# Editing a nanobody against a cyanobacterial STAS domain protein

The starting design is a 121-residue nanobody (VHH) that sits against a largely helical surface of its target, a STAS domain-containing protein from the Cyanobacteriota/Melainabacteria group. All structures and effects on binding are computed estimates, untested by experiment.

Target: MNLCLTNLKKNISLLKPVKSGNRDINCLIAQIKLLISESLDKNIILDLTEINFLDCIKVSAIIGTYHFLDLNNKKIYIIVGNKEVKDSIKTLSFDNIEIIYSRNNIALESIA

Starting design: QVQLVESGGGLVQAGGSLRLSCAASGYTDSIAIMGWFRQAPGKEREGVAAMFLSLGITLYADSVKGRFTISRDKGKNTVYLQMDSLKPEDTATYYCAALARRPDGSSKTHWGQGTQVTVSS

The predicted pose of the binder on its target:
């Protein structure tokens, strides 16, 4: 499965991995890190609403820890579809990371 | 508030080893990530290693991967940075950092005062 940045608006890109076909969580994380680092956009939306519970926590923790080590001036919005996931990772809402809980798909264009 | 105290810095020959310690005190229940940064004179501060404490997940900068190891004491908010195969390029002030949740529900990075590591050739 190919993961790509989708430009939503000026200076805003979306990454939305899907649950089908991607079983290697380490590969997914490496793809996310690479795409974020290569983007010229300052705002990145990482939509994890189609990722299972445990993988969503792992991806969020690793990306949040990677962001903690990387002082880049990007704003990252992590969207989760499960309230227990949000509660488990809420401390990752720091500086330029925001965790958003959504029960349903939302119009991602409205976030920024 | 969270307070961080680093120790273990010093002068060491290239190829040698050092072990840095960072003890967290204060309201430590709210700490999610602890890690290490470094800054050499005239350079920007860079991330070195970090641990997401509740899951034990560790991440490293590519420049130190395989040489440095971050670890923690069980039951304590103390993290260590074991630095092996040290190079002159590792010379820097090393800072401990922690991401912790504040009482107002926001999160903030807290910093130690730093410890000097000097690697001579």
């Amino acid at each position: 499965m190919n993961l790509c940045l989708t430009n939503l608006k000026k200076n805003i890109s979306l990454l939305k991995p899907v649950k089908s076909g991607n079983r290697d969580i380490n590969c997914l994380i490496a793809q996310i890190k690479l795409l974020i680092s290569e983007s010229l956009d300052k705002n990145i939306i990482l939509d994890l609403t189609e990722i299972n519970f445990l993988d969503c926590i792992k991806v969020s923790a690793i990306i949040g820890t990677y962001h903690f080590l990387d002082l880049n001036n990007k704003k990252i919005y992590i969207i989760v579809g499960n309230k227990e996931v949000k509660d488990s990772i809420k401390t990752l809402s720091f500086d330029n990371i925001e965790i958003i809980y959504s029960r349903n798909n939302i119009a991602l264009e409205s976030i920024a | 508030q969270v307070q961080l105290v680093e120790s273990g810095g010093g002068l060491v020959q290239a190829g040698g080893s050092l072990r840095l310690s960072c003890a967290a005190s204060g309201y430590t229940d709210s700490i999610a990530i602890m890690g290490w940064f470094r800054q050499a004179p005239g350079k920007e501060r860079e991330g070195v290693a970090a641990m997401f404490l509740s899951l034990g997940i560790t991440l490293y900068a590519d420049s130190v991967k395989g040489r440095f190891t971050i670890s923690r004491d069980k039951g304590k908010n103390t993290v260590y940075l074991q630095m092996d195969s040290l190079k002159p390029e590792d010379t820097a002030t090393y800072y401990c950092a922690a991401l912790a949740r504040r009482p107002d529900g926001s999160s903030k990075t807290h910093w130690g005062q730093g410890t000097q590591v000097t690697v001579s050739s």

Numbering is sequential along each chain and follows no antibody scheme. Binder residues I33, F37, A50, A97, L99 and T109 surround target F68. In CDR2, F52, I57 and L59 lie along the target helix bearing A61, I62, T65 and Y66, while CDR3 reaches the target segment from K90 to F94. Each candidate is made from and compared with the working design, the best so far.

## A97Q

A97Q puts a longer, polar side chain where a CDR3 alanine touches target F68. The predicted consequence for complex formation is a large loss. The candidate has no reliable pose, possibly because glutamine lacks room and hydrogen-bond partners beside the ring. Alanine stays.

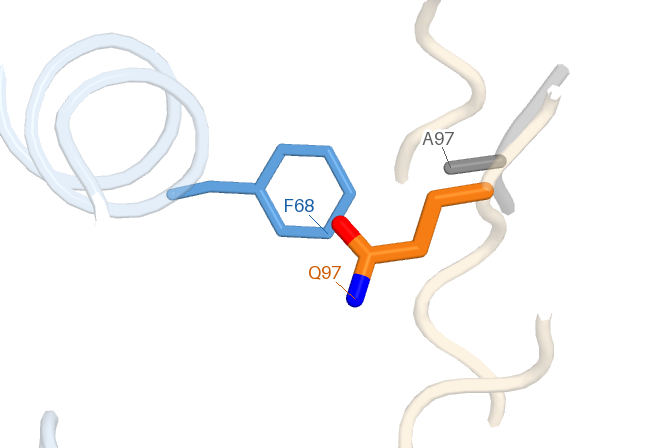
A97Q beside target F68, with the old side chain gray, the new one orange and target residues blue. These views use one predicted model apiece and draw its polar contacts as dashes; only those that persist from model to model count as bonds in the text.

## A32Y

A32Y enlarges a CDR1 alanine that rests on target T91. Predicted binding is severely impaired. The tyrosine keeps that contact and adds a hydrogen bond to the T91 backbone, so the contacts do not explain the loss. The edit is dropped.

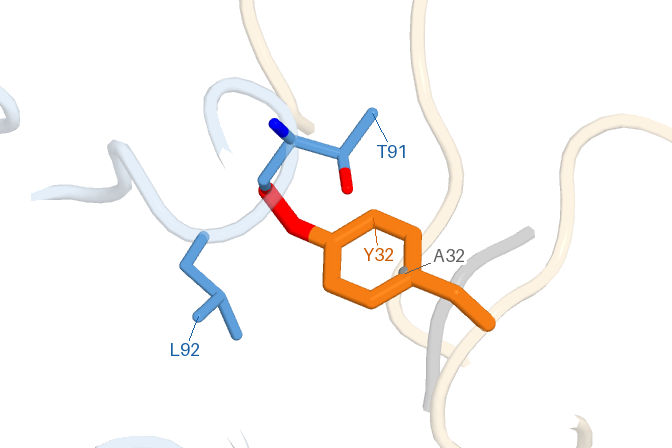
A32Y with target T91 and L92.

## I57S and L99F

I57S shortens a CDR2 residue touching target I62, and L99F puts a ring where CDR3 meets target F68, T91, L92 and F94. With both in place, the binder is predicted to fall far short of the working design. No dependable pose emerges. Lost nonpolar contact, crowding or both could be responsible, and neither edit is kept.

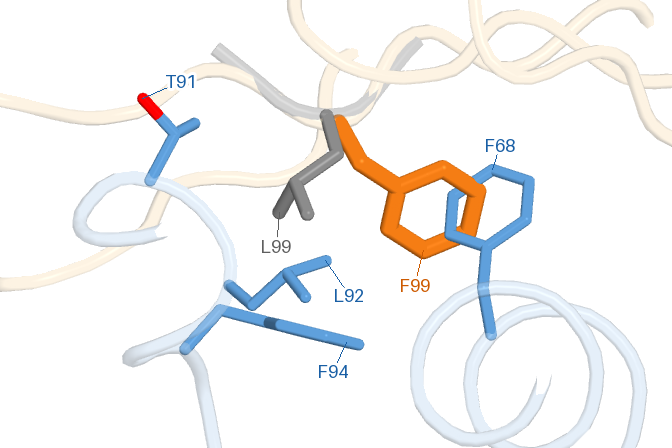
L99F, laid onto the earlier design's pose, with target F68, T91, L92 and F94.

## T109Y

T109Y replaces a CDR3 threonine lying against target F68. Modeled engagement with the target remains about steady. The tyrosine hydrogen-bonds to the F68 backbone and touches target F68, L71 and F94, while binder R45 and W111 also reach L71. The broader contact brings no evident benefit, and the working design is unchanged.

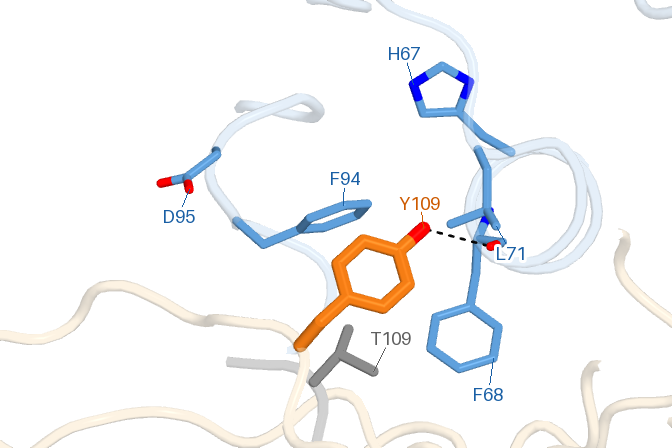
T109Y with target H67, F68, L71, F94 and D95.

## A32L and T109R

A32L extends the alanine on target T91, and T109R gives a positive charge to the position beside target F68. Predicted binding improves. Leucine touches target T91 and L92. Arginine contacts target F68 and F94, hydrogen-bonds to the F68 backbone and forms salt bridges with target D70 and D95. Either nonpolar packing or charge pairing could account for the gain. Both edits enter the working design.

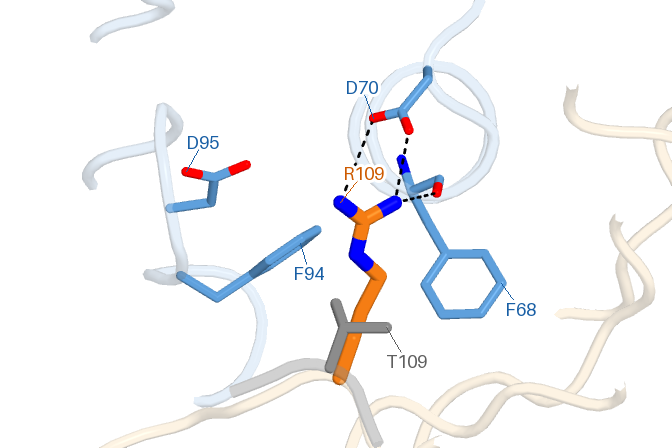
T109R with target F68, D70, F94 and D95.

## I57W and L99Y

I57W enlarges the residue on target I62, and L99Y replaces the leucine among target F68, T91, L92 and F94. When they are introduced, the modeled complex is much weaker. Tryptophan spreads over target K58, A61 and I62, but tyrosine loses T91 and L92, and binder R109 loses its bridge to target D70. Disturbed CDR3 packing may outweigh the added contact, although neither edit is isolated. Both are discarded.

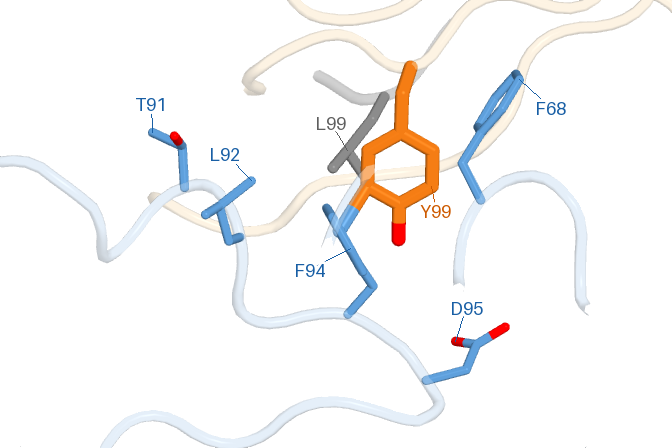
L99Y with target F68, T91, L92, F94 and D95.

## G35L and S107W

G35L adds a side chain where CDR1 grazes target F68. S107W replaces a CDR3 serine that touches target T91 and hydrogen-bonds to its backbone. The computed result is a large loss in complex formation, with no well-defined pose. Leucine may crowd F68, or tryptophan may displace the loop. Neither is retained.

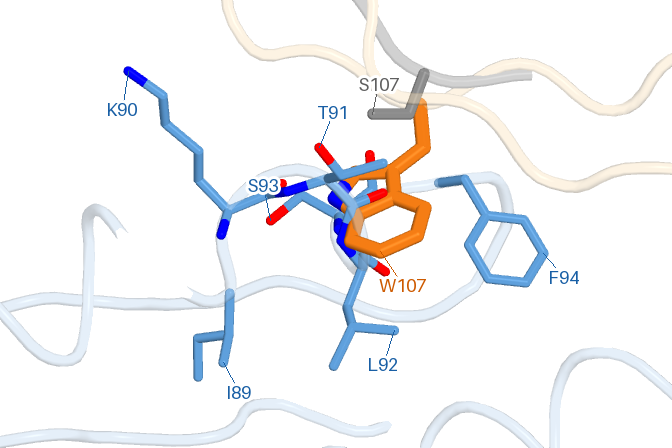
S107W, laid onto the earlier design's pose, with target I89 through F94.

## S30Y and A97W

S30Y changes a CDR1 serine at the fringe of target T91, and A97W changes the alanine against target F68. In predicted binding, this candidate is greatly impaired, and it cannot be placed reliably. Crowding at position 97 would agree with A97Q, though S30Y may contribute. The working design stands.

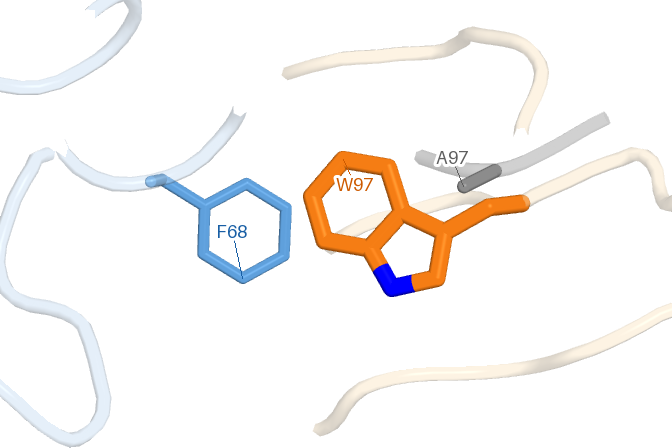
A97W with target F68.

## A50T

A50T adds a branch and a hydroxyl to the CDR2 alanine facing target F68 and L69. The binder is expected to underperform the working design by a wide margin. Its pose is uncertain, but a plausible reading is that this site has room for little beyond a methyl group. Alanine is kept.

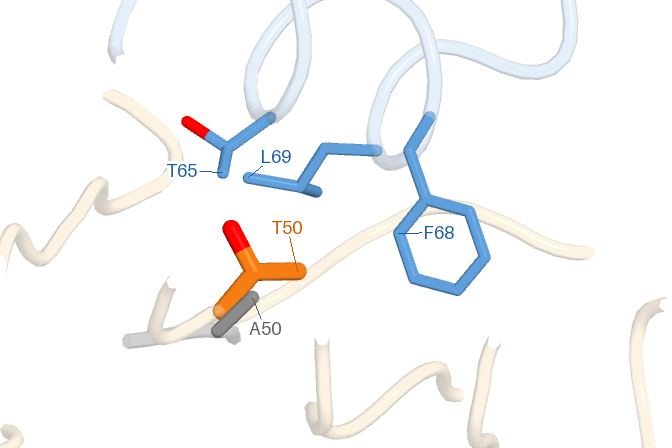
A50T with target T65, F68 and L69.

## R109Y

R109Y removes the arginine that contacts target F68 and F94 and pairs with target D70 and D95. Predicted engagement holds roughly level. Tyrosine preserves the packing and backbone hydrogen bond at F68, while the salt bridges disappear and binder L32 leaves target T91.

The bridges therefore seem dispensable. This candidate differs from the earlier T109Y candidate only by A32L, which suggests that leucine supplies much of the gain seen with A32L and T109R. The working design keeps R109.

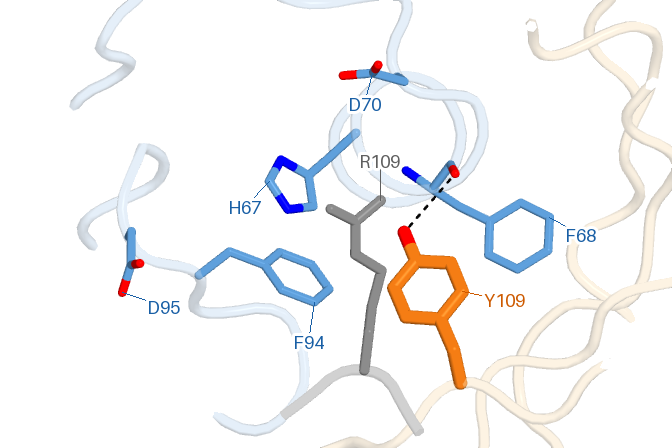
R109Y with target H67, F68, D70, F94 and D95.

## L59F and A98M

L59F alters the CDR2 leucine on target I62, T65 and Y66, and A98M lengthens a CDR3 alanine that only brushes target F68. Modeled binding deteriorates. Phenylalanine keeps the leucine's partners and adds target K33, while methionine remains marginal to the interface. These contacts offer no clear explanation, and both edits are dropped.

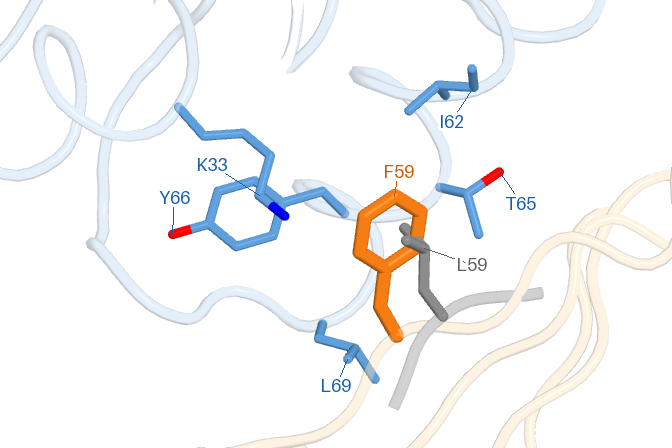
L59F with target K33, I62, T65, Y66 and L69.

## L32V and G35W

L32V shortens the leucine on target T91 and L92, and G35W replaces the glycine at the edge of target F68. The predicted complex is far weaker and has no settled pose. As with G35L, bulk at position 35 may obstruct F68, but the accompanying edit prevents a firm assignment. Neither carries forward.

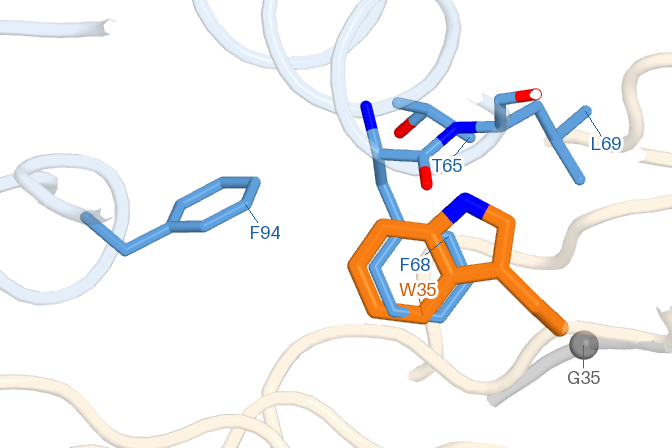
G35W, laid onto the earlier design's pose, with target T65, F68, L69 and F94.

## S107R

S107R puts a long, charged side chain in place of the serine bonded to the target T91 backbone. It makes essentially no difference to computed complex formation. Arginine touches target T91 and S93 and hydrogen-bonds to their backbones, but finds no salt bridge. The site appears to tolerate a flexible residue without rewarding it, and serine stays.

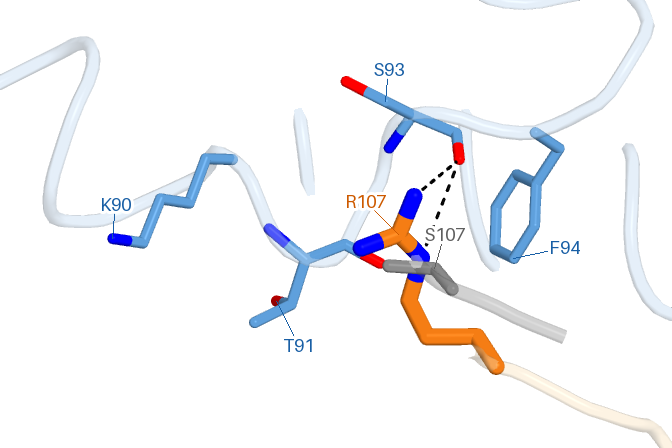
S107R with target K90, T91, S93 and F94.

## R101L

R101L removes a CDR3 arginine that lies against target K90, close to its like charge. Predicted binding is sharply impaired. Leucine touches target T91 instead and binder F37 gains target L71, but binder A97 loses target F68 and binder R109 loses its bridge to target D70. Arginine may help seat CDR3 in a way that outweighs any repulsion, and it is retained.

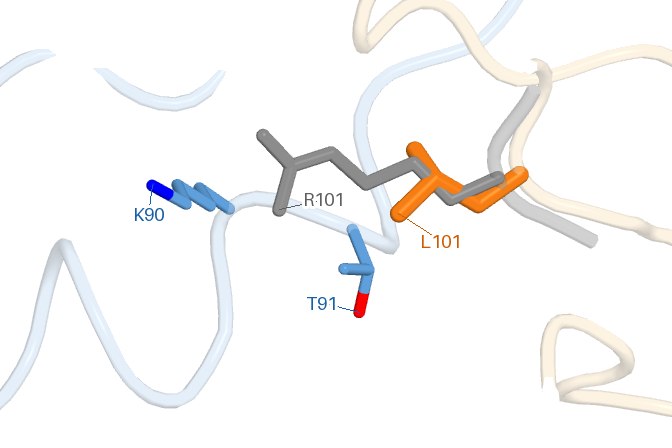
R101L with target K90 and T91.

## G35W and R101L

G35W fills out the glycine near target F68, while R101L replaces the arginine beside target K90. With both in place, the modeled binder trails far behind the working design and lacks a trustworthy pose. R101L alone produces a large loss, so this says little about tryptophan. Both edits are set aside.

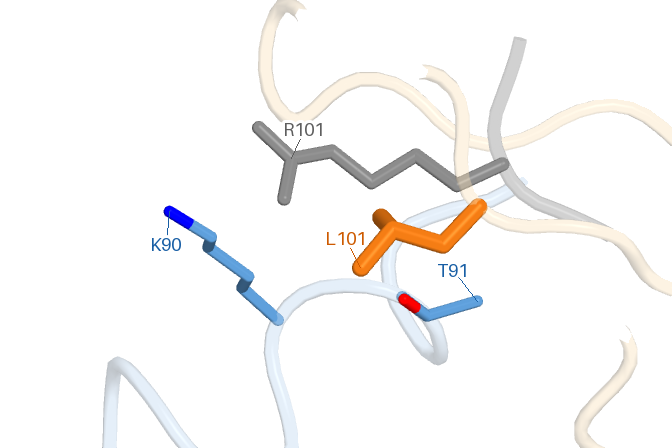
R101L, laid onto the earlier design's pose, with target K90 and T91.

## A50V

A50V introduces a branched, nonpolar residue at the alanine touching target F68 and L69. Engagement is predicted to fade drastically, and no clear pose is found. Valine resembles threonine in shape but has no hydroxyl, so their shared result points to size or branching more than polarity. Position 50 remains alanine.

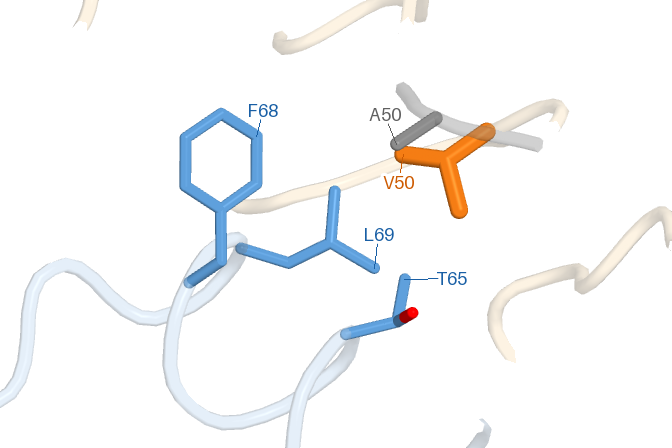
A50V with target T65, F68 and L69.

## A98L and S107G

A98L enlarges the alanine that skims target F68, and S107G removes the side chain resting on target T91. Predicted binding remains comparable. Leucine stays peripheral, and binder A97 loses F68. Glycine makes backbone-to-backbone hydrogen bonds with target T91 and S93, while binder D104 and G105 gain backbone hydrogen bonds to target K90 and T91, respectively. Main-chain bonding may offset the lost packing. The edits are not adopted.

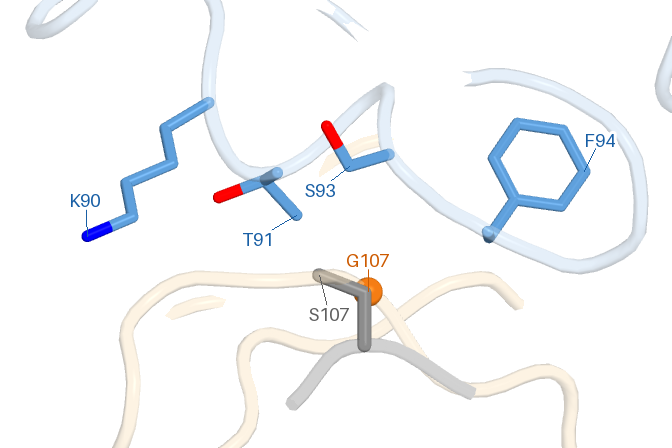
S107G with target K90, T91, S93 and F94.

## I33W

I33W places a large aromatic residue where a CDR1 isoleucine touches target T65 and F68. When it is introduced, the predicted complex is tighter. Tryptophan spans target G64, T65, F68, L92 and F94 and hydrogen-bonds to T65. Because G64 has no side chain, it probably leaves a hollow that the flat indole can fill. Binder L32 loses its packing on target T91 and binder S107 its hydrogen bond there, apparently an affordable cost. I33W joins the working design.

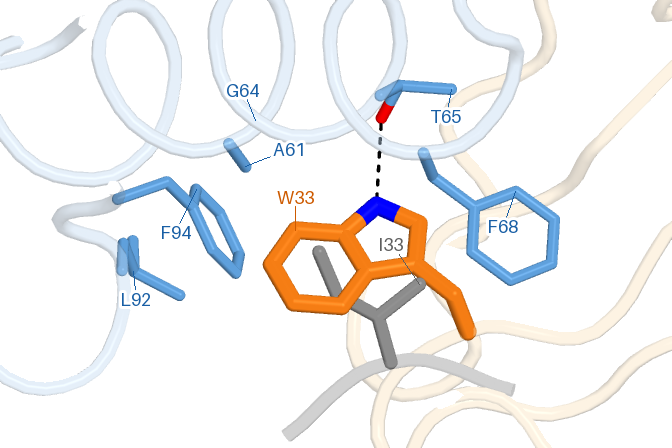
I33W with target A61, G64, T65, F68, L92 and F94.

## L99W

L99W enlarges the CDR3 leucine that now contacts target F68 and F94. The predicted effect on complex formation is a large loss, with no credible pose. Binder W33 already lies against both rings, and another indole probably cannot fit. Leucine stays.

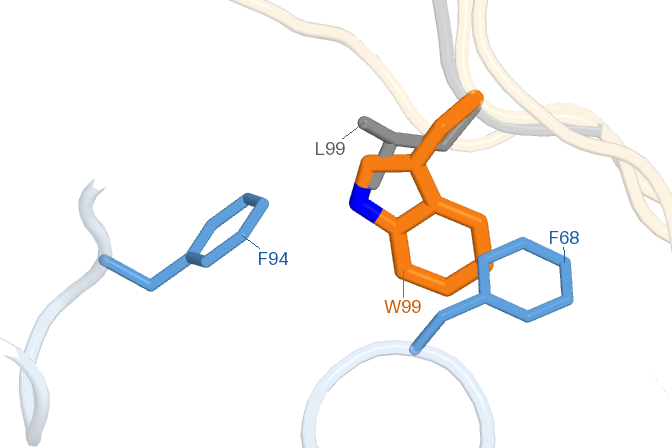
L99W, laid onto the earlier design's pose, with target F68 and F94.

## The design with A32L, I33W and T109R

The best design overall carries A32L, I33W and T109R. It is predicted to bind far better than the starting design, and its interface is modeled with confidence.

Final design: QVQLVESGGGLVQAGGSLRLSCAASGYTDSILWMGWFRQAPGKEREGVAAMFLSLGITLYADSVKGRFTISRDKGKNTVYLQMDSLKPEDTATYYCAALARRPDGSSKRHWGQGTQVTVSS

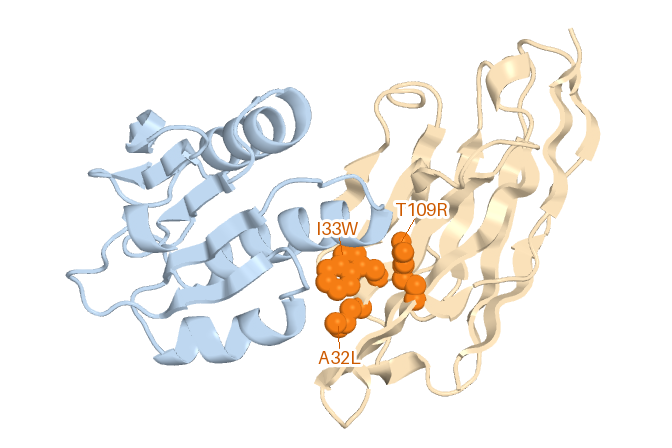
The whole final complex, with the target pale blue, the binder pale orange and the side chains changed by A32L, I33W and T109R as orange spheres.

## What this target wants from a binder

The predictions favor a close, nonpolar fit around target F68, supplied by binder W33, F37, A50, A97 and L99. Position 33 rewards a broad aromatic side chain that can also hydrogen-bond to target T65. Hydrophobic CDR2 residues F52, L55, I57 and L59 cover the target helix from K58 to Y66.

At the rim, binder position 109 accepts arginine or tyrosine, both bonding to the target F68 backbone. Position 32 appears to favor leucine, at least before W33 is added, and fares badly with tyrosine. Position 101 prefers arginine to leucine despite the nearby target lysine. Position 107 is more permissive, with serine, arginine and glycine all appearing in comparable designs.

The predictions argue against enlarging binder A50 or A97, or placing tryptophan at 99. Other aromatics at 99 and bulk at 35 also look unfavorable, although they occur only in paired edits. Extra contacts alone are a poor guide: added bulk seems to help predicted binding only where the target leaves room for it.